The target was a sterol carrier protein from Archaea, and the sequence used may be a single domain of it. Proteins of this family are known for binding lipids. The binder was a 71-residue minibinder made of four helices.

Target sequence: MDKIEELVEKFNKRSSEDRKLYDDIKDLRRKIFINFKDNGKYYFYLENGKLAFVDPFDKPDIEIELEKDTFDKILNKELDALTAYITKKIIVRASLRDKLLISDLLK

Starting binder sequence: QNEPSEELEELLIASMNKYPDDEEFLAALIEIFLSDPSVSEEDKRYLAEYVAKKFPNYREIREVVEEFENQ

Computed backbone of the complex, before any changes:
Amino acid sequence: MDKIEELVEKFNKRSSEDRKLYDDIKDLRRKIFINFKDNGKYYFYLENGKLAFVDPFDKPDIEIELEKDTFDKILNKELDALTAYITKKIIVRASLRDKLLISDLLK
Amino acid sequence: QNEPSEELEELLIASMNKYPDDEEFLAALIEIFLSDPSVSEEDKRYLAEYVAKKFPNYREIREVVEEFENQ
């Protein structure tokens, strides 16, 4: 399974099983764009606590930019996501609220 | 894009995750963020509410938030 598909599955499973997380995000609607600088572009919509792949759009609410290898290492727990953020291996363009939400999801 | 407010935001987010038990340090960073004129009032209000909920038993953080709210 490709790691980007694994991310979506893990998120939706966690959202369905963790009532506190679901309650925090159930009313959010977000266009999410992940740009793998060396691989490809992926577009998602968050609604009703569920993350889904969608067709391309122009104005993301959350934009995340990184190399595919960096992403794979984070999901494999080989690289700490916070370290990647601080060292600019991952660029996040989002509101403060959304950045804080993302930070909480990383435990 | 390395605006001073963005760097402060990154430092605050990282510090809350890496040093969640350092009340004095976090309170100082929160106060700097809430006092920064380059940060929007909307973002300041959101952060104040967020840290009050995240660290409900931290007196120094509560004091910083209350001071911001009373201006």

The starting design lay against a target surface built from L82, T83, Y85 and I86, from L96, R97, K99, L100, S103 and D104, and from the loop residues D80, K88 and K107. This surface is greasy in the middle, where leucines, an isoleucine and a tyrosine are exposed, and charged around the edges, mostly by lysines.

Two binder helices did most of the work. On helix 1, E9 rested on the target's L96 and paired with K99, while E10 lay on Y85 and paired with K88. Further along, I13 met L100, A14 met I86, and N17 and K18 both touched L82. On helix 3, D43 contacted L96, Y46 covered R97 and L100, and Y50 sat on L100 and hydrogen-bonded to D104, which also formed a salt bridge with K54. Helix 2 contributed F33, against L96.

All structures here are computed models, and whether a swap helped or hurt binding is likewise a computed prediction that no experiment has checked. Each step below was compared with the best design up to that point, called the baseline.

The first step combined M16Y on helix 1 with Y50→I on helix 3, that is, M16→Y + Y50→I. In the starting design M16 only grazed the target's L100, while Y50 covered L100 and hydrogen-bonded to D104. The pair scored far below the baseline, which stayed unchanged. The model gave no trustworthy placement for the variant, so its new contacts cannot be read. Loss of the large tyrosine ring at position 50 may have contributed, but M16→Y changed at the same time.

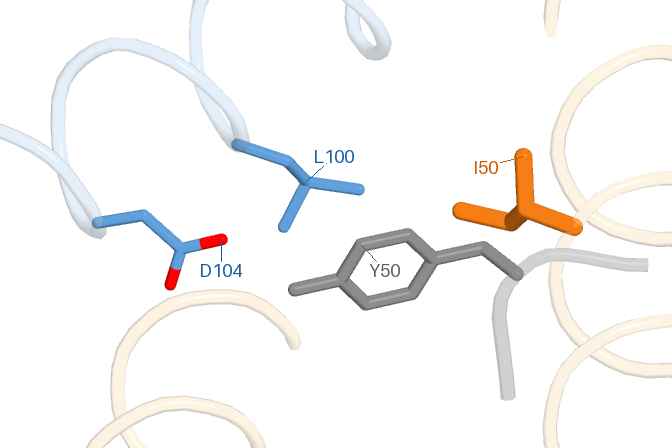
Y50→I in close-up, with the old side chain in gray, the new one in orange and the target's L100 and D104 in blue. In every panel, a dashed line is a polar contact in that particular model; the text counts only contacts that most of the models share.

The second step was P4→E + E10→R, both on helix 1. P4 had no steady contact with the target; E10 lay on Y85 and formed a salt bridge with K88. The double swap scored above the baseline and replaced it. R10 now spread over the target's Y85, I86 and K88, and its side chain hydrogen-bonded to the backbone of Y85. Nearby, the binder's E7 took up a salt bridge with K88, E9 added contact with K99, and I13 reached Y85. The longer arginine probably helped by covering more surface, although P4→E was never tested apart from it.

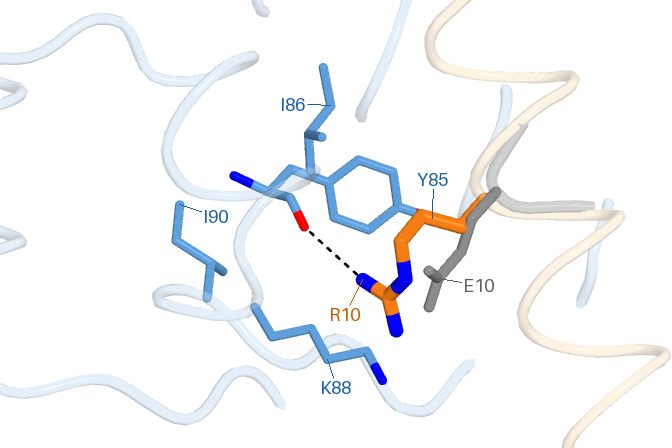
E10→R in close-up, with the target's Y85, I86, K88 and I90.

The third step was E6→D + L8→I + V39→I, two swaps on helix 1 and one in a loop. None of the three original residues held a steady contact with the target. Predicted affinity was higher than for the baseline, and all three swaps were carried forward. The new residues did not touch the target either, so the contacts do not explain the gain, and it cannot be assigned to any one of them.

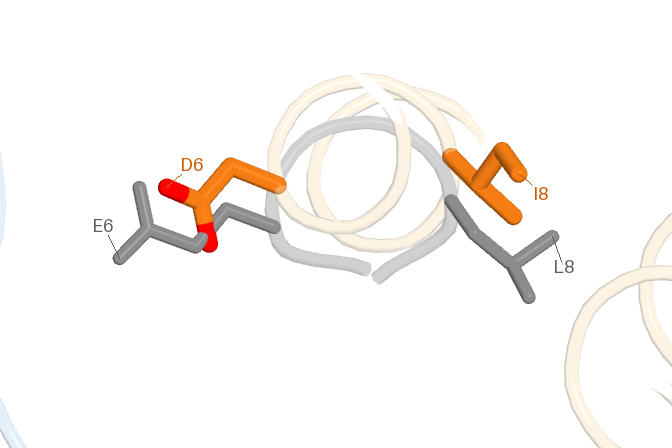
E6→D and L8→I in close-up, with no target residue near enough to be drawn.

Next came V64→I on helix 4, a single swap at a residue that made no steady target contact. The variant scored level with the baseline, which was kept. I64 also stayed clear of the target. The swap adds one carbon to a greasy side chain away from the interface, so a neutral result is unsurprising.

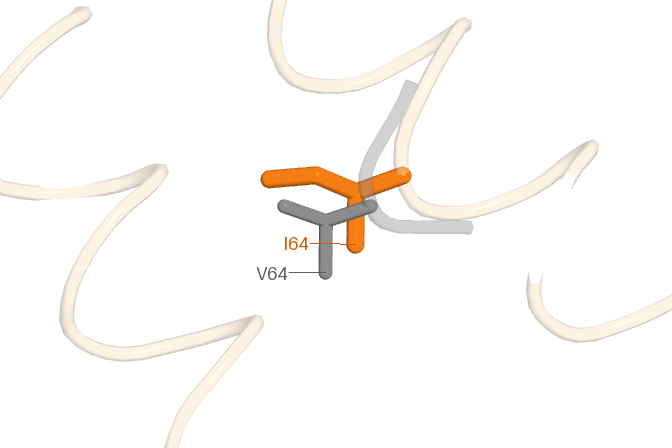
V64→I in close-up, with no target residue near enough to be drawn.

The fifth step put two swaps on helix 3, Y46→N + Y50→R. Y46 had covered the target's R97 and L100, and Y50 had covered L100 and hydrogen-bonded to D104. Together the swaps were expected to reduce affinity strongly, and the baseline stood. No dependable placement came out of the model. Both swaps removed an aromatic ring from the area around L100, which is a plausible reason for the drop, but the two positions cannot be separated here.

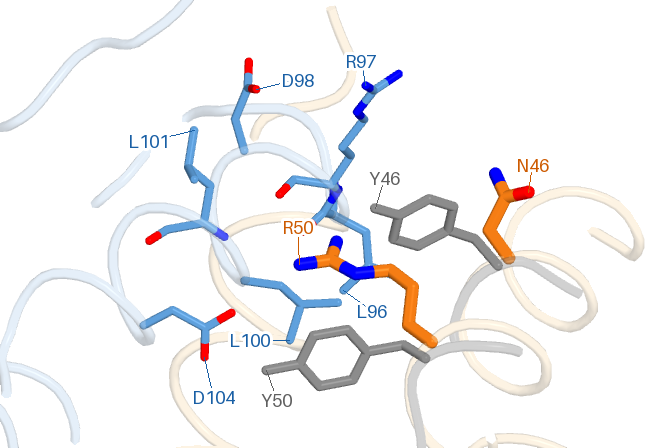
Y46→N and Y50→R laid onto the earlier design's pose, with the target's L96, R97, D98, L100, L101 and D104.

The sixth step was D43→E on helix 3, where D43 rested against the target's L96. Its score was about equal to the baseline's, and D43 was retained. E43 kept the contact with L96. The swap preserves the negative charge and lengthens the side chain slightly, which likely explains why so little changed.

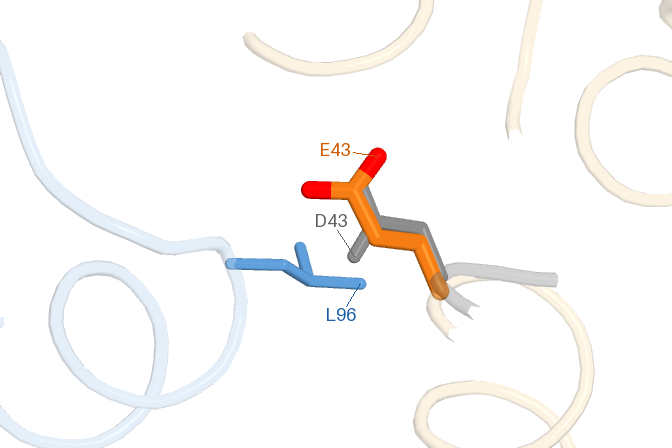
D43→E in close-up, with the target's L96.

The seventh step joined E3→D + I13→L on helix 1 with Y46→G on helix 3. In the baseline E3 formed a salt bridge with K88, I13 lay on Y85, K99 and L100, and Y46 covered R97 and L100. This trio scored far below the baseline and was dropped. L13 kept all three of I13's contacts, but D3 lost its partner K88 and G46 did little more than brush R97. The salt bridge from the binder's K18 to D80 also disappeared. New polar contacts from N17 to K107, from D43 to the backbone of L96 and from E49 to R97 did not make up the difference. Glycine has no side chain to cover L100, so Y46→G is a likely contributor, though not an isolated one.

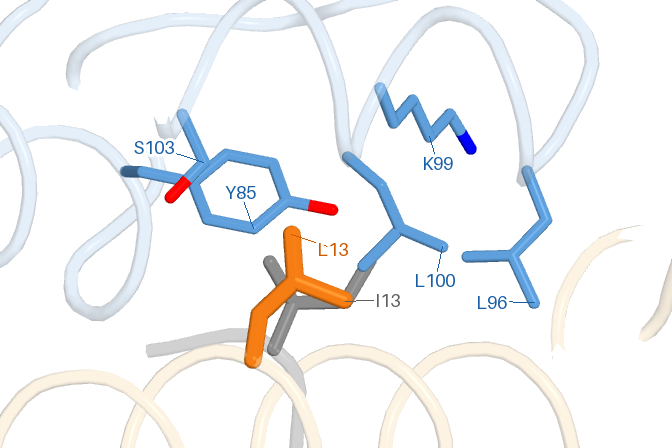
I13→L in close-up, with the target's Y85, L96, K99, L100 and S103.

The eighth step was F33→E on helix 2 + Y50→D on helix 3. F33 had rested on the target's L96, while Y50 had contacted L100 and D104. Predicted affinity was much lower, and the baseline held. The variant had no reliable placement. Each swap replaced an aromatic ring facing a leucine with a small or acidic side chain, and D50 would also bring a negative charge towards the negative D104. Which swap mattered more is unknown.

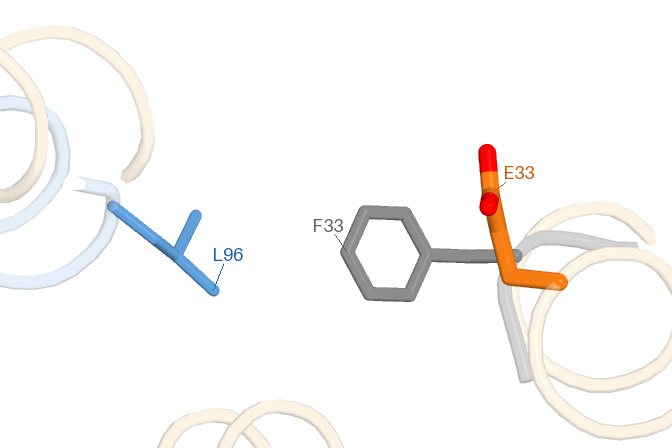
F33→E laid onto the earlier design's pose, with the target's L96.

The ninth step tested Y46→W alone. Y46 covered the target's R97 and L100. The tryptophan scored below the baseline, by a clear margin but not a drastic one, and was not kept. W46 still covered R97 and L100 and added L101. Around it, M16 gained contact with L100 and R10 a side-chain hydrogen bond to the backbone of Y85, but E9 lost K99 and I13 lost L100. The bulkier ring may have cost more in neighboring contacts than it earned itself.

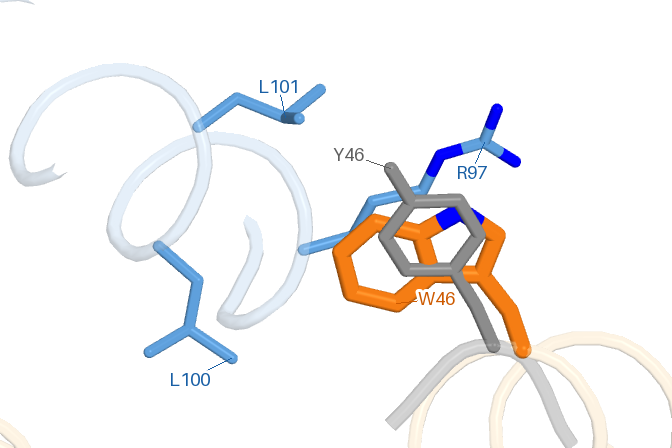
Y46→W, with the old binder laid onto the new pose and the target's R97, L100 and L101.

The tenth step changed two neighbors on helix 3, Y46→H + L47→A. Y46 covered R97 and L100, and L47 lightly touched L96 and L100. The pair was expected to reduce affinity sharply, so neither swap was carried forward. The model did not settle on a credible placement. Both new side chains are smaller than the old ones, which would leave the target's leucines less covered, but the share of each swap is unresolved.

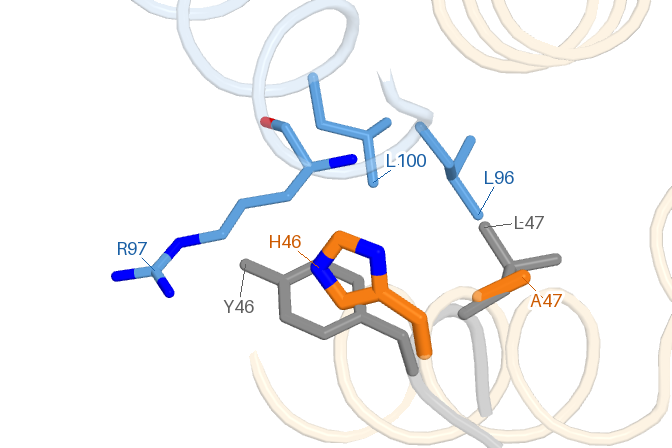
Y46→H and L47→A laid onto the earlier design's pose, with the target's L96, R97 and L100.

The eleventh step was R10→H + N17→K on helix 1, with Y50→V on helix 3. R10 lay over Y85, I86 and K88, despite sharing a positive charge with K88. N17 touched L82 and hydrogen-bonded to S103, and Y50 held L100 and D104. The score fell far below the baseline, which remained in place. The binder was modelled in a different pose, in which none of the three new residues had a steady target contact. Three interface side chains changed at once, so the shift cannot be traced to one of them.

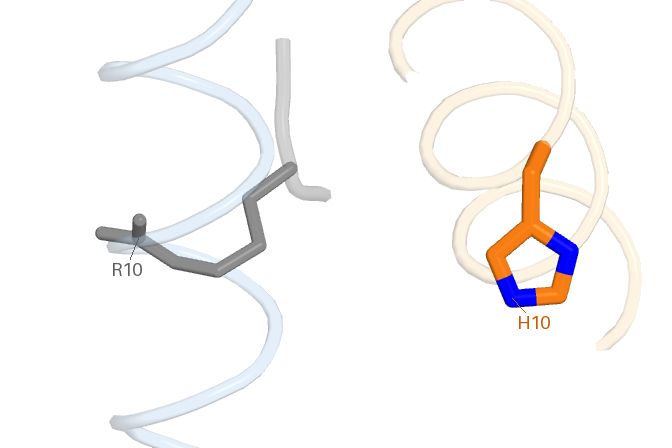
R10→H, with the old binder laid onto the new pose and no target residue near enough to be drawn.

The twelfth step was N2→K + K18→R + A27→G, in a loop, helix 1 and helix 2 respectively. N2 and A27 had no steady target contact; K18 paired with the target's D80 and lay on L82. The result was a lower predicted affinity, and the baseline was kept. R18 preserved the salt bridge with D80 and gained a hydrogen bond to T83, but gave up its contact with L82. K2 and G27 stayed away from the target. Glycine makes a helix more flexible, so A27→G may have hurt indirectly, yet the three swaps were not separated.

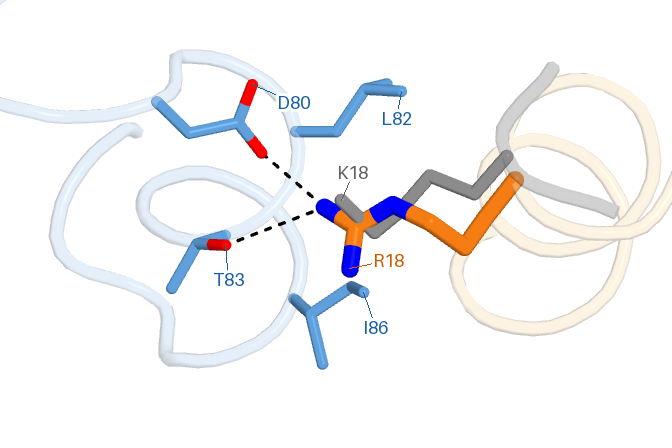
K18→R in close-up, with the target's D80, L82, T83 and I86.

The thirteenth step was N17→S alone, on helix 1, where N17 touched L82 and hydrogen-bonded to S103. The variant finished roughly even with the baseline, and N17 stayed. S17 only skimmed L82 and S103, and E9 lost its contact with K99. Serine is shorter but still polar, so the modelled interface seems to tolerate a weaker contact here.

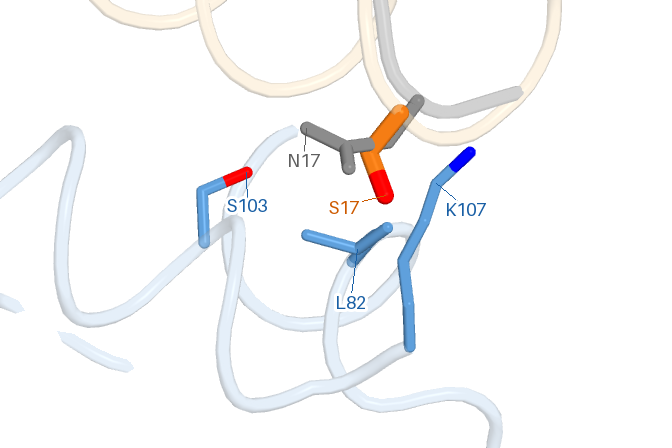
N17→S in close-up, with the target's L82, S103 and K107.

The fourteenth step was I13→S on helix 1 + D43→L on helix 3. I13 lay on Y85, K99 and L100, and D43 on L96. The two together scored far below the baseline and were set aside. Again the placement could not be trusted. Serine is small and polar where isoleucine had filled a greasy patch, which probably hurt, although D43→L also removed a negative charge and may share the blame.

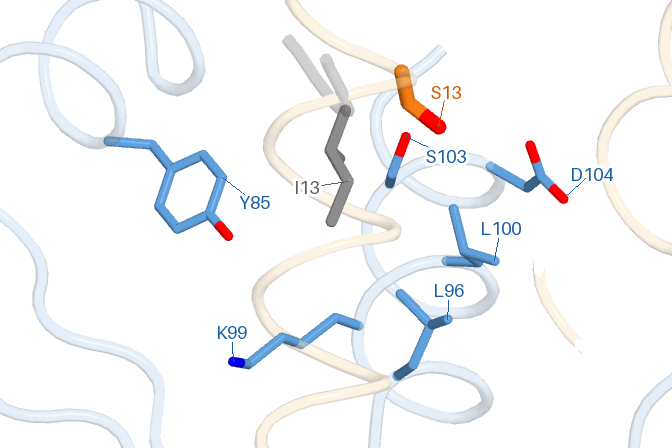
I13→S laid onto the earlier design's pose, with the target's Y85, L96, K99, L100, S103 and D104.

The fifteenth step was R10→E + Y50→H. R10 covered Y85, I86 and K88, and Y50 covered L100 and hydrogen-bonded to D104. Predicted affinity dropped heavily, and both original residues were retained. E10 lay on Y85 and paired with K88, as in the starting design, but no longer reached I86. H50 still touched L100 but lost D104. Y46 gained L96, while E9 lost K99. Histidine's smaller ring covers less than tyrosine's, a likely part of the loss, with R10→E as a possible second part.

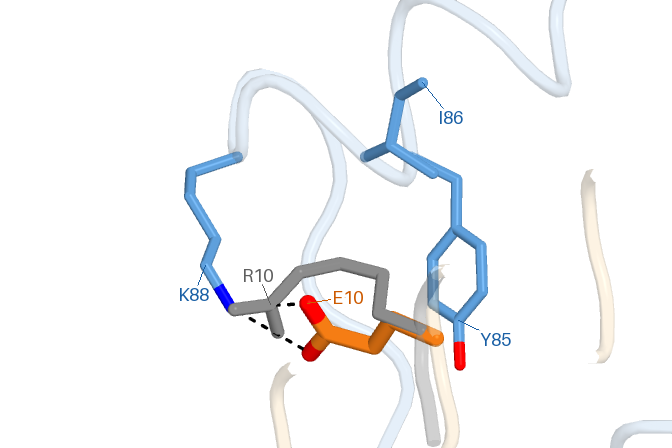
R10→E in close-up, with the target's Y85, I86 and K88.

The sixteenth step was E9→K on helix 1 + L47→Y on helix 3. E9 rested on L96 and K99 and formed a salt bridge with K99; L47 lightly touched L96 and L100. The combination scored far below the baseline, which did not change. No believable placement was obtained. K9 would set a positive charge against the positive K99, a probable source of trouble, but the effect of the larger Y47 is mixed in.

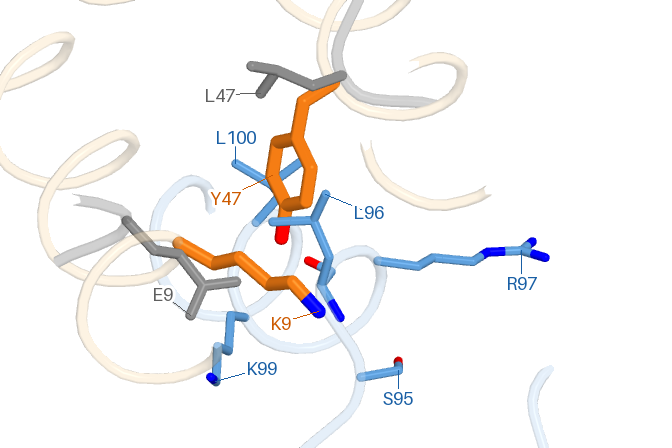
E9→K and L47→Y laid onto the earlier design's pose, with the target's S95, L96, R97, K99 and L100.

The seventeenth step was Y58→N alone, in the loop before helix 4, where Y58 had no steady contact with the target. It scored above the baseline and was adopted. N58 did not touch the target either. Elsewhere, L11 gained I86, A14 gained L82, and the backbone of I13 hydrogen-bonded to S103; in exchange, E9 lost its resting contacts with L96 and K99, and R10 lost its contact with I86. These mixed changes do not clearly explain the improvement.

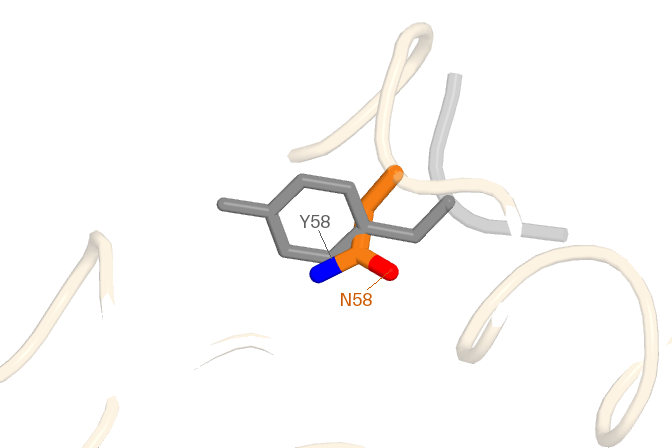
Y58→N in close-up, with no target residue near enough to be drawn.

The best design overall was therefore the one carrying P4→E, E6→D, L8→I, E10→R, V39→I and Y58→N, and it scored far above the starting design.

Best binder sequence: QNEESDEIERLLIASMNKYPDDEEFLAALIEIFLSDPSISEEDKRYLAEYVAKKFPNNREIREVVEEFENQ

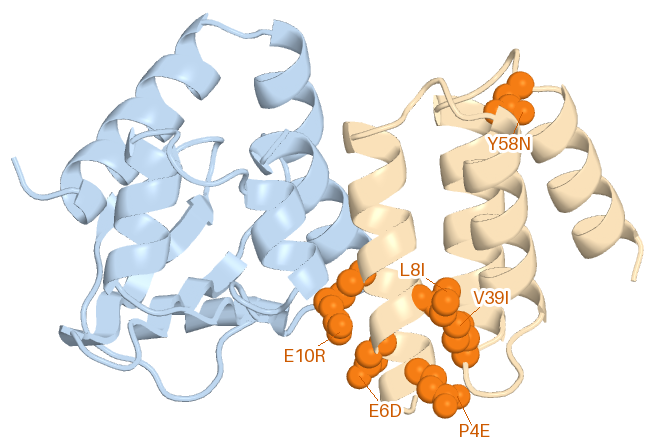
The whole complex, with the target in pale blue, the binder in pale orange and the side chains that differ from the starting design as orange spheres.

In the model of this design, the predictions favored a greasy center with charged and polar contacts around it. The center depends on helix 3 laying aromatic rings over the target's L100. At position 46, tyrosine was preferred: tryptophan alone lowered the score, and asparagine, glycine and histidine each appeared in combinations that fell far. At position 50, every combination that replaced tyrosine did badly, whether with isoleucine, arginine, aspartate, valine or histidine, although none tested that position alone. Its ring on L100 seems the safer feature to keep, because the hydrogen bond to D104 was absent from the best model.

On helix 1, position 13 wants a greasy side chain against Y85, K99 and L100. Isoleucine served well, leucine kept the same contacts, and serine came with a large loss, though always alongside other swaps. Position 10 favored a long arginine lying over Y85, even with the positive K88 close by, while E3 supplied the opposite charge that K88 lacks. Position 9 suits an acid facing K99, and a lysine there is best avoided. K18 pairs with D80 and K54 with D104, so positive charge fits both places. Position 17 accepted either asparagine or serine, and position 43 either aspartate or glutamate.

Two cautions remain. Replacing several interface residues at once usually went badly and hid the cause. And some gains came from residues that never touched the target, such as Y58→N, so positions outside the interface deserve testing too, preferably one at a time.